# Fitting a helical minibinder to a Cetobacterium DUF3102 protein

The site on this DUF3102 domain-containing protein from Cetobacterium mixes aliphatic side chains with charges of both signs, spread over helices and loops. A binder has to cover the nonpolar surface while leaving the nearby polar groups either a partner or access to water.

Target sequence: MGAIDRLRRATEGASKEVIEKEKKSEALEIIKNVAKIEFCETKEENEFLEVKTKEILNLQANASIQLGKIFKEVSEKIQEDMTYCQWLELVGFNRMTALRHRRRFELFENTSTDTAKEIVGSLTFREIEKIYKNLEENLTYLNTSNSVIEFKMFLKAENPIRSEEIRKEIGVNINFEIFNNIKEKIQYVDDKRKEEIEKLLLKIEKLLKD

Starting minibinder, 67 residues: SNLTPEQREHYKIASRDYMELDDMIDQLKRLDKGSPRAIRIAASAYMLYDILAARVKKYGLEEYFNL

Folding the sequences together gives this model.
Amino acid sequence: MGAIDRLRRATEGASKEVIEKEKKSEALEIIKNVAKIEFCETKEENEFLEVKTKEILNLQANASIQLGKIFKEVSEKIQEDMTYCQWLELVGFNRMTALRHRRRFELFENTSTDTAKEIVGSLTFREIEKIYKNLEENLTYLNTSNSVIEFKMFLKAENPIRSEEIRKEIGVNINFEIFNNIKEKIQYVDDKRKEEIEKLLLKIEKLLKD
Amino acid sequence: SNLTPEQREHYKIASRDYMELDDMIDQLKRLDKGSPRAIRIAASAYMLYDILAARVKKYGLEEYFNL
């Protein structure tokens, strides 16, 4: 007997409508863990503020995700960029703010755990932008992280040598020091990294010939 | 083993979630059907099942979990 059949039997006799309502309510609680508060005189006041903090954070996370869904839908229907930006101005947003909400929604849609959903709900706009600088790798780590703290520390420690400045810039920023680094450091790099460096150098060589 | 490193990581997550789901099912057997606590646990269990099933399917782990 599979797990779904065992679950159905264990819930037999309960209202399916009531369970579905509870599922919707629980889905709105994206952020389950909030910072401990100790600055009040009583433990009761600290706990009250922790509850209210959780309520505000979830309100903000859900609003950001829902705005992102709306902005994505409109941007897909209204392909003329100036018209889209005109509409954004009408509703009180600029293109960058709308993009940040869209990215949170897109990240949320690609989450595969409750922890990943909580992380996405907890991210700042800058952290979302960092994720998009190396989306494939960061999505994988997001979906395997065990806590919000773990993921944020990973994101903070991510090496900026390929750095966010290069990805933020529209123009080309070439660091010619890489040739000195290759010559001096290649002997200390493992074989897997040597192969990756060689492939990248071959790609650069092909681009220069064309 | 015959699991890739990526599959091994998701297997660990799925195993943890399966054990948690199994514990929730056991709790539900001991609770009054329709009680507020039973409803909350049932909602969490169905949501956890959906997450677990999607992970198992996405990463090709069907043979390791009886869903």

Every structure and every effect on binding described here is computed, not measured.

At the start, binder helix 2 lies against target Ile4, Leu7, Thr11 and the helix running from Val18 to Ala27. Binder helix 1 meets target Arg6 through Tyr18, Asp22 and Ile25, and the binder's tail hydrogen-bonds to the target's N-terminal backbone. Changes always refer to the binder, and each mutant is built on the running best.

1. The predicted effect of I51V/N66I/L67F on binding is about neutral. Ile66 and Phe67 keep their backbone hydrogen bonds with target Ala3, although those to target Met1 and Ile4 disappear. Val51 gives up only a marginal contact, and binder Tyr18 now rests on target Ala3. The tail may tolerate substitution because it binds largely through its main chain. The starting design remains the running best.

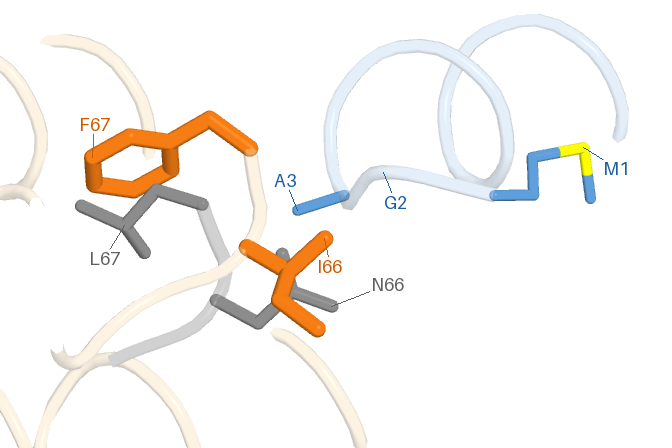
L67F and N66I beside target Met1, Gly2 and Ala3, with old side chains gray, new ones orange and target residues blue. Throughout, dashed lines are the polar contacts of just the one model drawn; the text counts only contacts that most of the models share.

2. Consider I13H/G34L/A43K. Relative to the running best, predicted affinity is sharply lowered, and the mutant cannot be placed reliably on the target. Previously, Ile13 lay against target Thr144, Gly34 grazed target Ala14, and Ala43 sat on target Glu22 and Lys23. A long, charged lysine may not fit where a methyl group meets the target helix, but the other changes could also be responsible. None is kept.

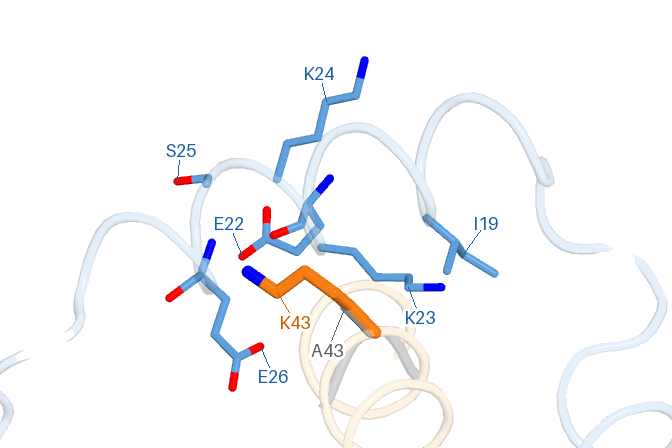
A43K, overlaid on the earlier pose, with target Ile19 and Glu22 through Glu26.

3. E6N/K29W/R55T probably makes little difference to modelled binding. Trp29 spreads its ring over target Arg9 and Ala10, where lysine had hardly reached, and binder Leu28 also meets target Ala10. However, Thr55 loses arginine's hydrogen bond to the backbone of target Ser112, and binder Arg40 leaves target Glu22. Position 6 stays peripheral. Gains and losses may cancel, and the running best stands.

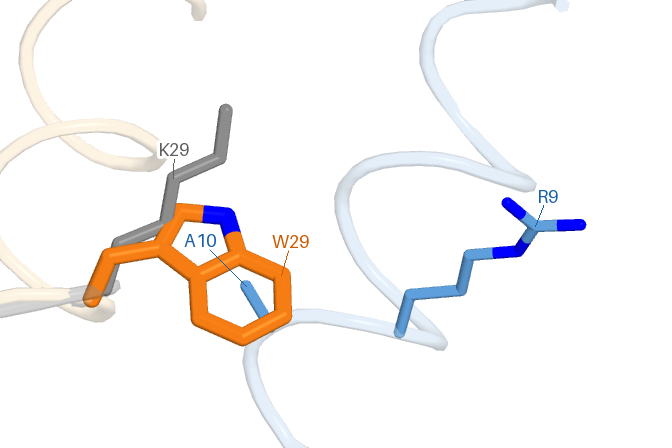
K29W with target Arg9 and Ala10, the old binder overlaid on the new pose.

4. With D17E/A38F/M47N installed, the design is expected to prove a superior binder. On helix 2, Phe38 reaches target Thr11 and Ala14, where alanine had no stable contact. Asn47 gives up methionine's packing on target Glu26 and Ala27, but stays against target Lys23 and hydrogen-bonds to its backbone. Glu17 has no regular partner. Binder Tyr46 adds contact with target Ile19 and binder Asp50 forms a salt bridge with target Lys23, while binder Arg40 and Arg55 lose their holds on target Glu22 and Ser112. Added nonpolar coverage and better polar pairing could both contribute. This becomes the running best.

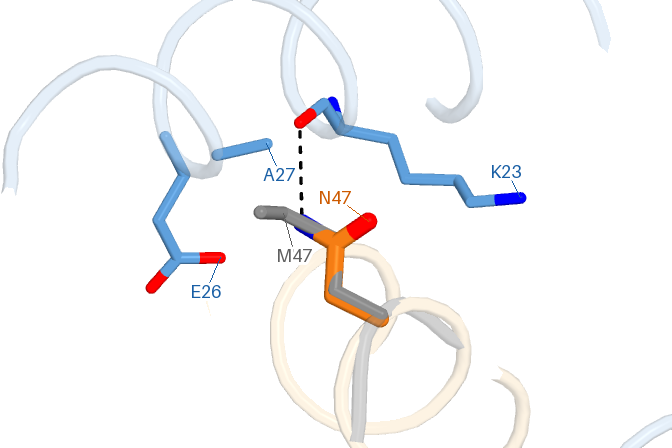
M47N with target Lys23, Glu26 and Ala27, the old binder overlaid on the new pose.

5. Introduced into this binder, R16K/A42V is a predicted setback for binding. Lys16, like arginine, only brushes target Ser112. Val42 keeps alanine's contact with target Ile19 and adds target Thr11, but binder Tyr46 loses target Ile19 and the bridge from binder Asp50 to target Lys23 breaks. The branched side chain may wedge the helices apart. Both changes are dropped.

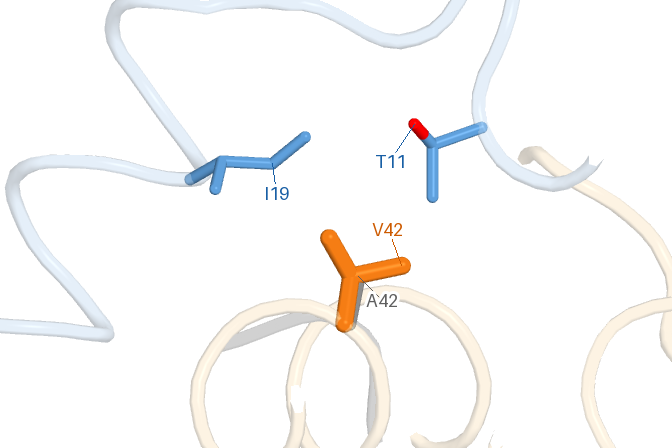
A42V with target Thr11 and Ile19.

6. The computed effect of H10Q/N47D on binding is strongly detrimental. No dependable pose emerges, so only the old contacts offer clues: His10 hydrogen-bonded to target Asn110, and Asn47 to the backbone of target Lys23. Aspartate lacks asparagine's hydrogen-bond donor and would bring negative charge near target Glu26. That is a plausible cause, though this pair does not isolate it. The running best is unchanged.

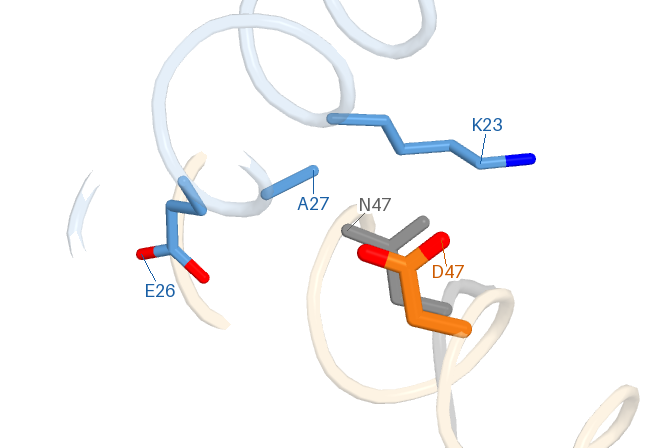
N47D with target Lys23, Glu26 and Ala27.

7. Consider Y18V/K33R. Predicted affinity is neither clearly raised nor lowered. Val18 loses tyrosine's hydrogen bond to target Arg6. In the binder's loop, Arg33 bonds to the backbone of target Ala10 as well as Glu12, lysine's partner, and binder Tyr49 gains target Ala3. The tyrosine bond is either dispensable or offset by these additions. Neither change is carried forward.

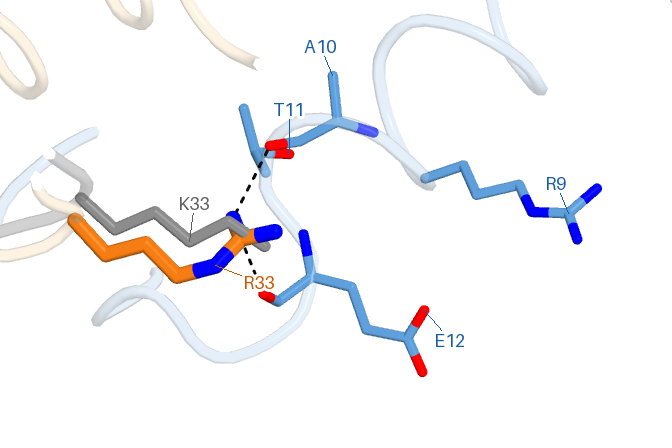
K33R with target Arg9, Ala10, Thr11 and Glu12.

8. D22Q/A42V is predicted to impair binding severely, leaving no credible bound arrangement. Glutamine removes the charge that Asp22 paired with target Arg6, and valine again enlarges the side chain facing target Ile19. Both mutants carrying Val42 fare poorly, which suggests crowding, and the lost charge may compound it here. The running best stays.

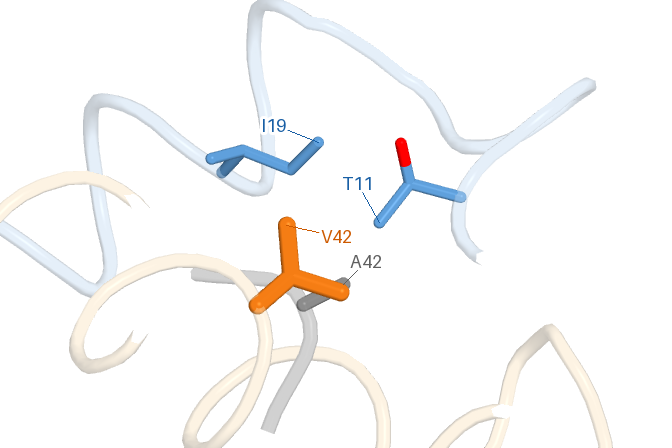
A42V beside target Thr11 and Ile19.

9. With D22H/Y59H installed, the design is expected to be a roughly equivalent binder. His22 replaces the salt bridge with a hydrogen bond to target Arg6 and lies against both that residue and target Ala3. Binder Asp26 takes over the bridge, while binder Tyr18 loses its bond to the arginine and binder Lys29 brings a like charge close to it. His59 sheds a faint contact with target Glu109. Asp22 thus appears replaceable, at least when another carboxylate steps in. The mutant is not adopted.

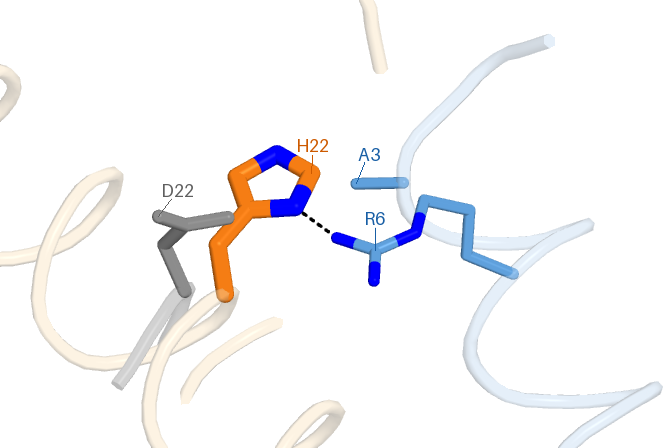
D22H with target Ala3 and Arg6.

10. Introduced into the running best, A45Q/D50N is a large setback for predicted binding, and its placement is uncertain. Ala45 had rested on target Leu7, a nonpolar spot likely to suit a longer, polar glutamine poorly. Asn50 lacks the charge for the salt bridge with target Lys23. Either could account for the result, and both are discarded.

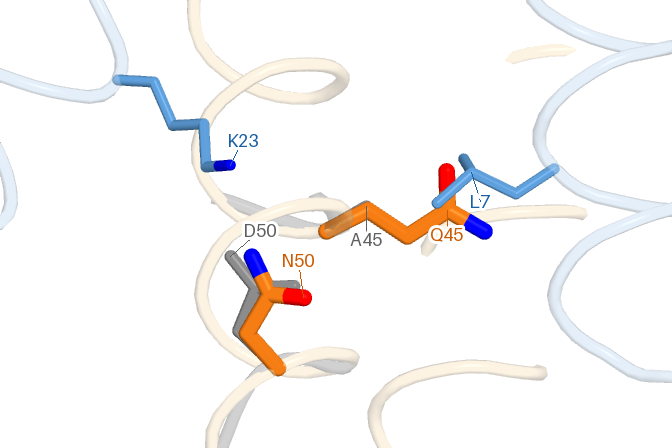
A45Q and D50N, overlaid on the earlier pose, with target Leu7 and Lys23.

11. The modelled effect of Y18D/S44H/N47D on binding is very unfavorable. Asp18 does not retain tyrosine's bond to target Arg6. His44 still hydrogen-bonds to target Glu26, though serine's backbone bond is gone. Asp47 touches target Lys23 without bonding to its backbone. Elsewhere, binder Tyr49 gains target Ala3, and binder Lys58 approaches the like charge of target Lys72. Together with mutant 6, this casts suspicion on an acid at position 47 without proving the case. The running best holds.

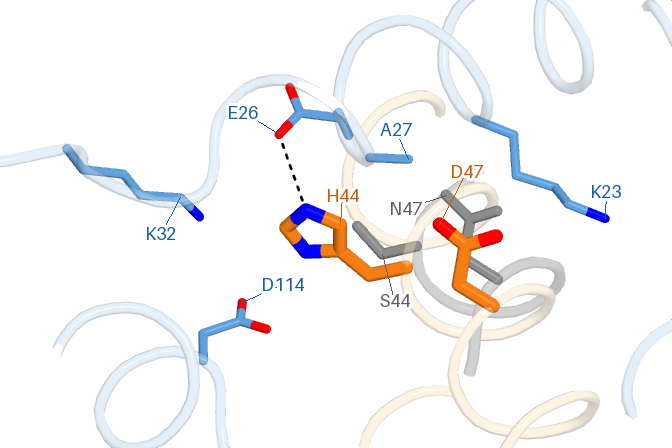
N47D and S44H with target Lys23, Glu26, Ala27, Lys32 and Asp114.

12. Consider Y18M/L21M/K58Y. Computed affinity stays about level with the running best. Met18 trades the hydrogen bond to target Arg6 for packing against target Ala3, Met21 remains at the fringe, and Tyr58 abandons a salt bridge with target Glu109. Neither lost polar contact seems essential, perhaps because water can satisfy these groups instead. The changes are set aside.

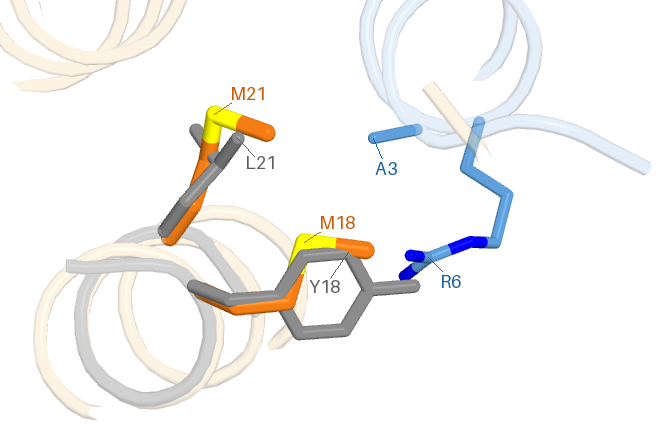
Y18M and L21M with target Ala3 and Arg6, the old binder overlaid on the new pose.

13. E9K/K12M/M24K probably improves binding, as modelled. None of these helix 1 positions had a persistent contact before. Lys9 now lies along target Asn110 and hydrogen-bonds to it, while Met12 and Lys24 have no steady partner, and binder Ser44 loses a hydrogen bond to target Glu26. The new contact may help, as may the more positive charge of the helix. All three changes enter the running best.

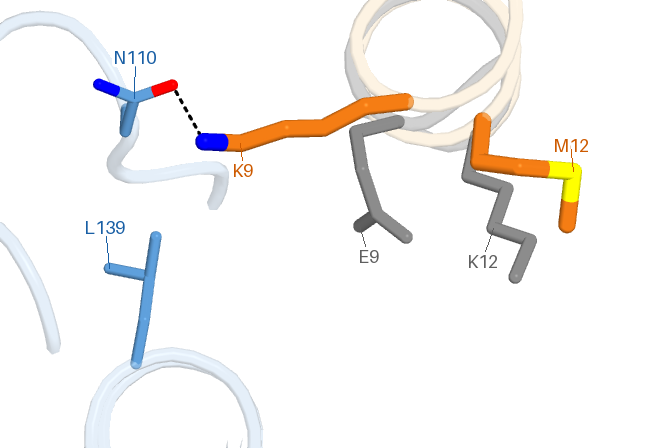
E9K and K12M with target Asn110 and Leu139.

14. With I39T/K58E installed, the binder is predicted to perform about equally. The smaller Thr39 keeps target Glu22 but no longer reaches target Val18, and Glu58 forfeits the bridge to target Glu109. Binder Ser44 settles against target Glu26, while binder Lys9 stops packing against target Asn110. As in mutant 12, the Lys58 bridge appears expendable. The running best is retained.

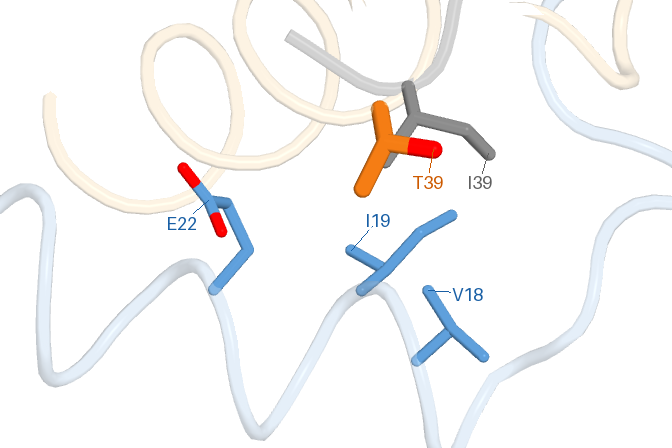
I39T with target Val18, Ile19 and Glu22.

15. Introduced into this binder, H10Q/Y11F is a predicted improvement. Gln10 hydrogen-bonds to target Asn110 as histidine did, and position 11 has no lasting contact with or without its hydroxyl. Binder Ser44 gains packing against target Glu26, and binder Lys9 releases target Asn110. These contacts do not readily explain the gain. Gln10 is evidently tolerated here, which points further toward Asp47 as the trouble in mutant 6. Both changes are carried forward.

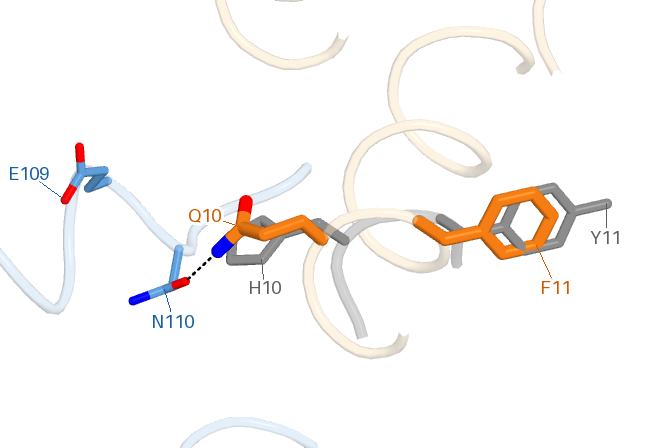
H10Q and Y11F with target Glu109 and Asn110.

16. The predicted effect of E17L/D22W/N66V on binding is detrimental. Leu17 rests on target Ser112, as Glu17 by now does. Trp22 lies against target Arg6 without pairing its charge, and binder Tyr18 loses its bond to that arginine. Val66 drops the bond to target Met1, while binder Arg16 gains one to the backbone of target Asn143. Unlike in mutant 9, no replacement bridge appears, so an unsatisfied target Arg6 is a reasonable suspect. The mutant is rejected.

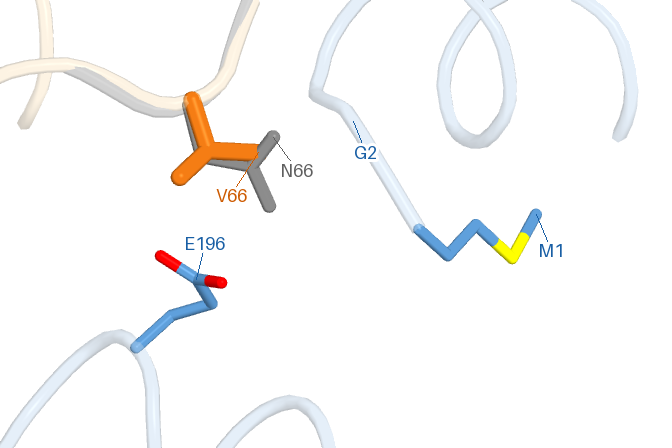
N66V with target Met1, Gly2 and Glu196, the old binder overlaid on the new pose.

17. Consider S15A/E20I. Relative to the running best, predicted affinity is raised. On helix 1, Glu20 had sat near the like charge of target Asp114, whereas Ile20 is uncharged and leans on target Thr113. A salt bridge that binder Lys24 had by now formed with target Asp114 is lost. Ala15, like serine, has no stable contact, but may steady the helix. Replacing repulsion with packing is a likely explanation, although the changes are not separated. Both are kept.

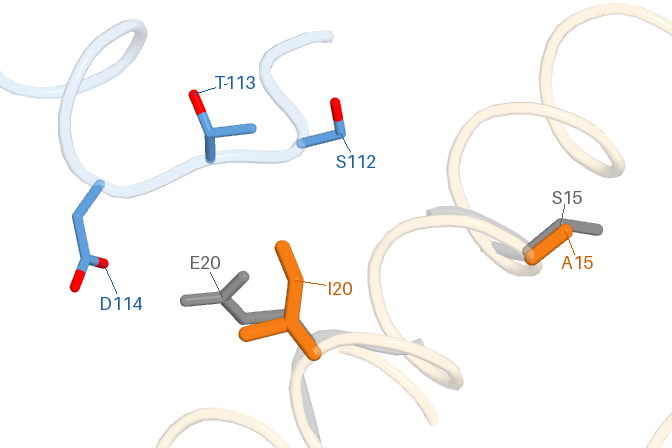
E20I and S15A with target Ser112, Thr113 and Asp114.

Mutant 17 is the overall best, carrying E9K/H10Q/Y11F/K12M/S15A/D17E/E20I/M24K/A38F/M47N. Its interface is modelled with confidence, and it is predicted to bind far better than the starting design.

Final sequence: SNLTPEQRKQFMIAAREYMILDDKIDQLKRLDKGSPRFIRIAASAYNLYDILAARVKKYGLEEYFNL

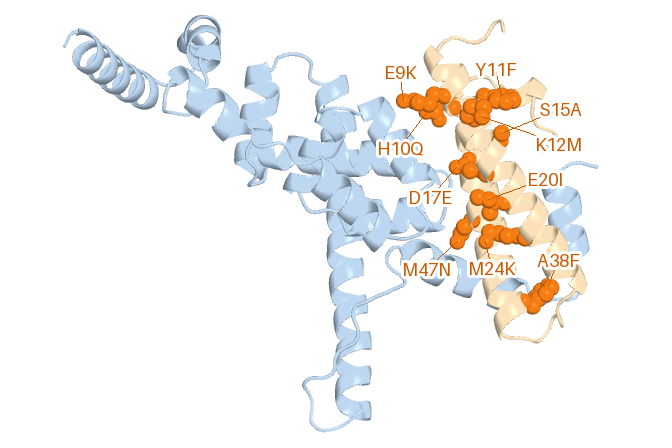
The whole final complex, with the target pale blue, the binder pale orange and side chains that differ from the start as orange spheres.

The predictions favor a closely fitted, largely nonpolar face on helix 2. Binder Tyr46 spans target Ile4, Leu7, Thr11, Ile19 and Lys23, supported by binder Phe38 and Tyr49 and by Ile25 from helix 1. Alanine is favored at binder positions 42, 43 and 45. Around this face, the preferred polar groups are an amide at binder position 47 for target Glu26 and the Lys23 backbone, an acid at position 50 for target Lys23, and an acid at or near position 22 for target Arg6. Toward target Asn110 through Asp114, the predictions favor a hydrogen-bonding side chain at binder position 10 and nonpolar ones at 13 and 20. The tail contributes mainly backbone bonds, and positions 18, 39 and 58 allow some variation.

The predictions argue against enlarging the three alanines, leaving target Arg6 or Lys23 without a countercharge, and placing acids at binder positions 20 or 47, beside the target's own carboxylates. Each of these preferences is inferred from changes made in combination.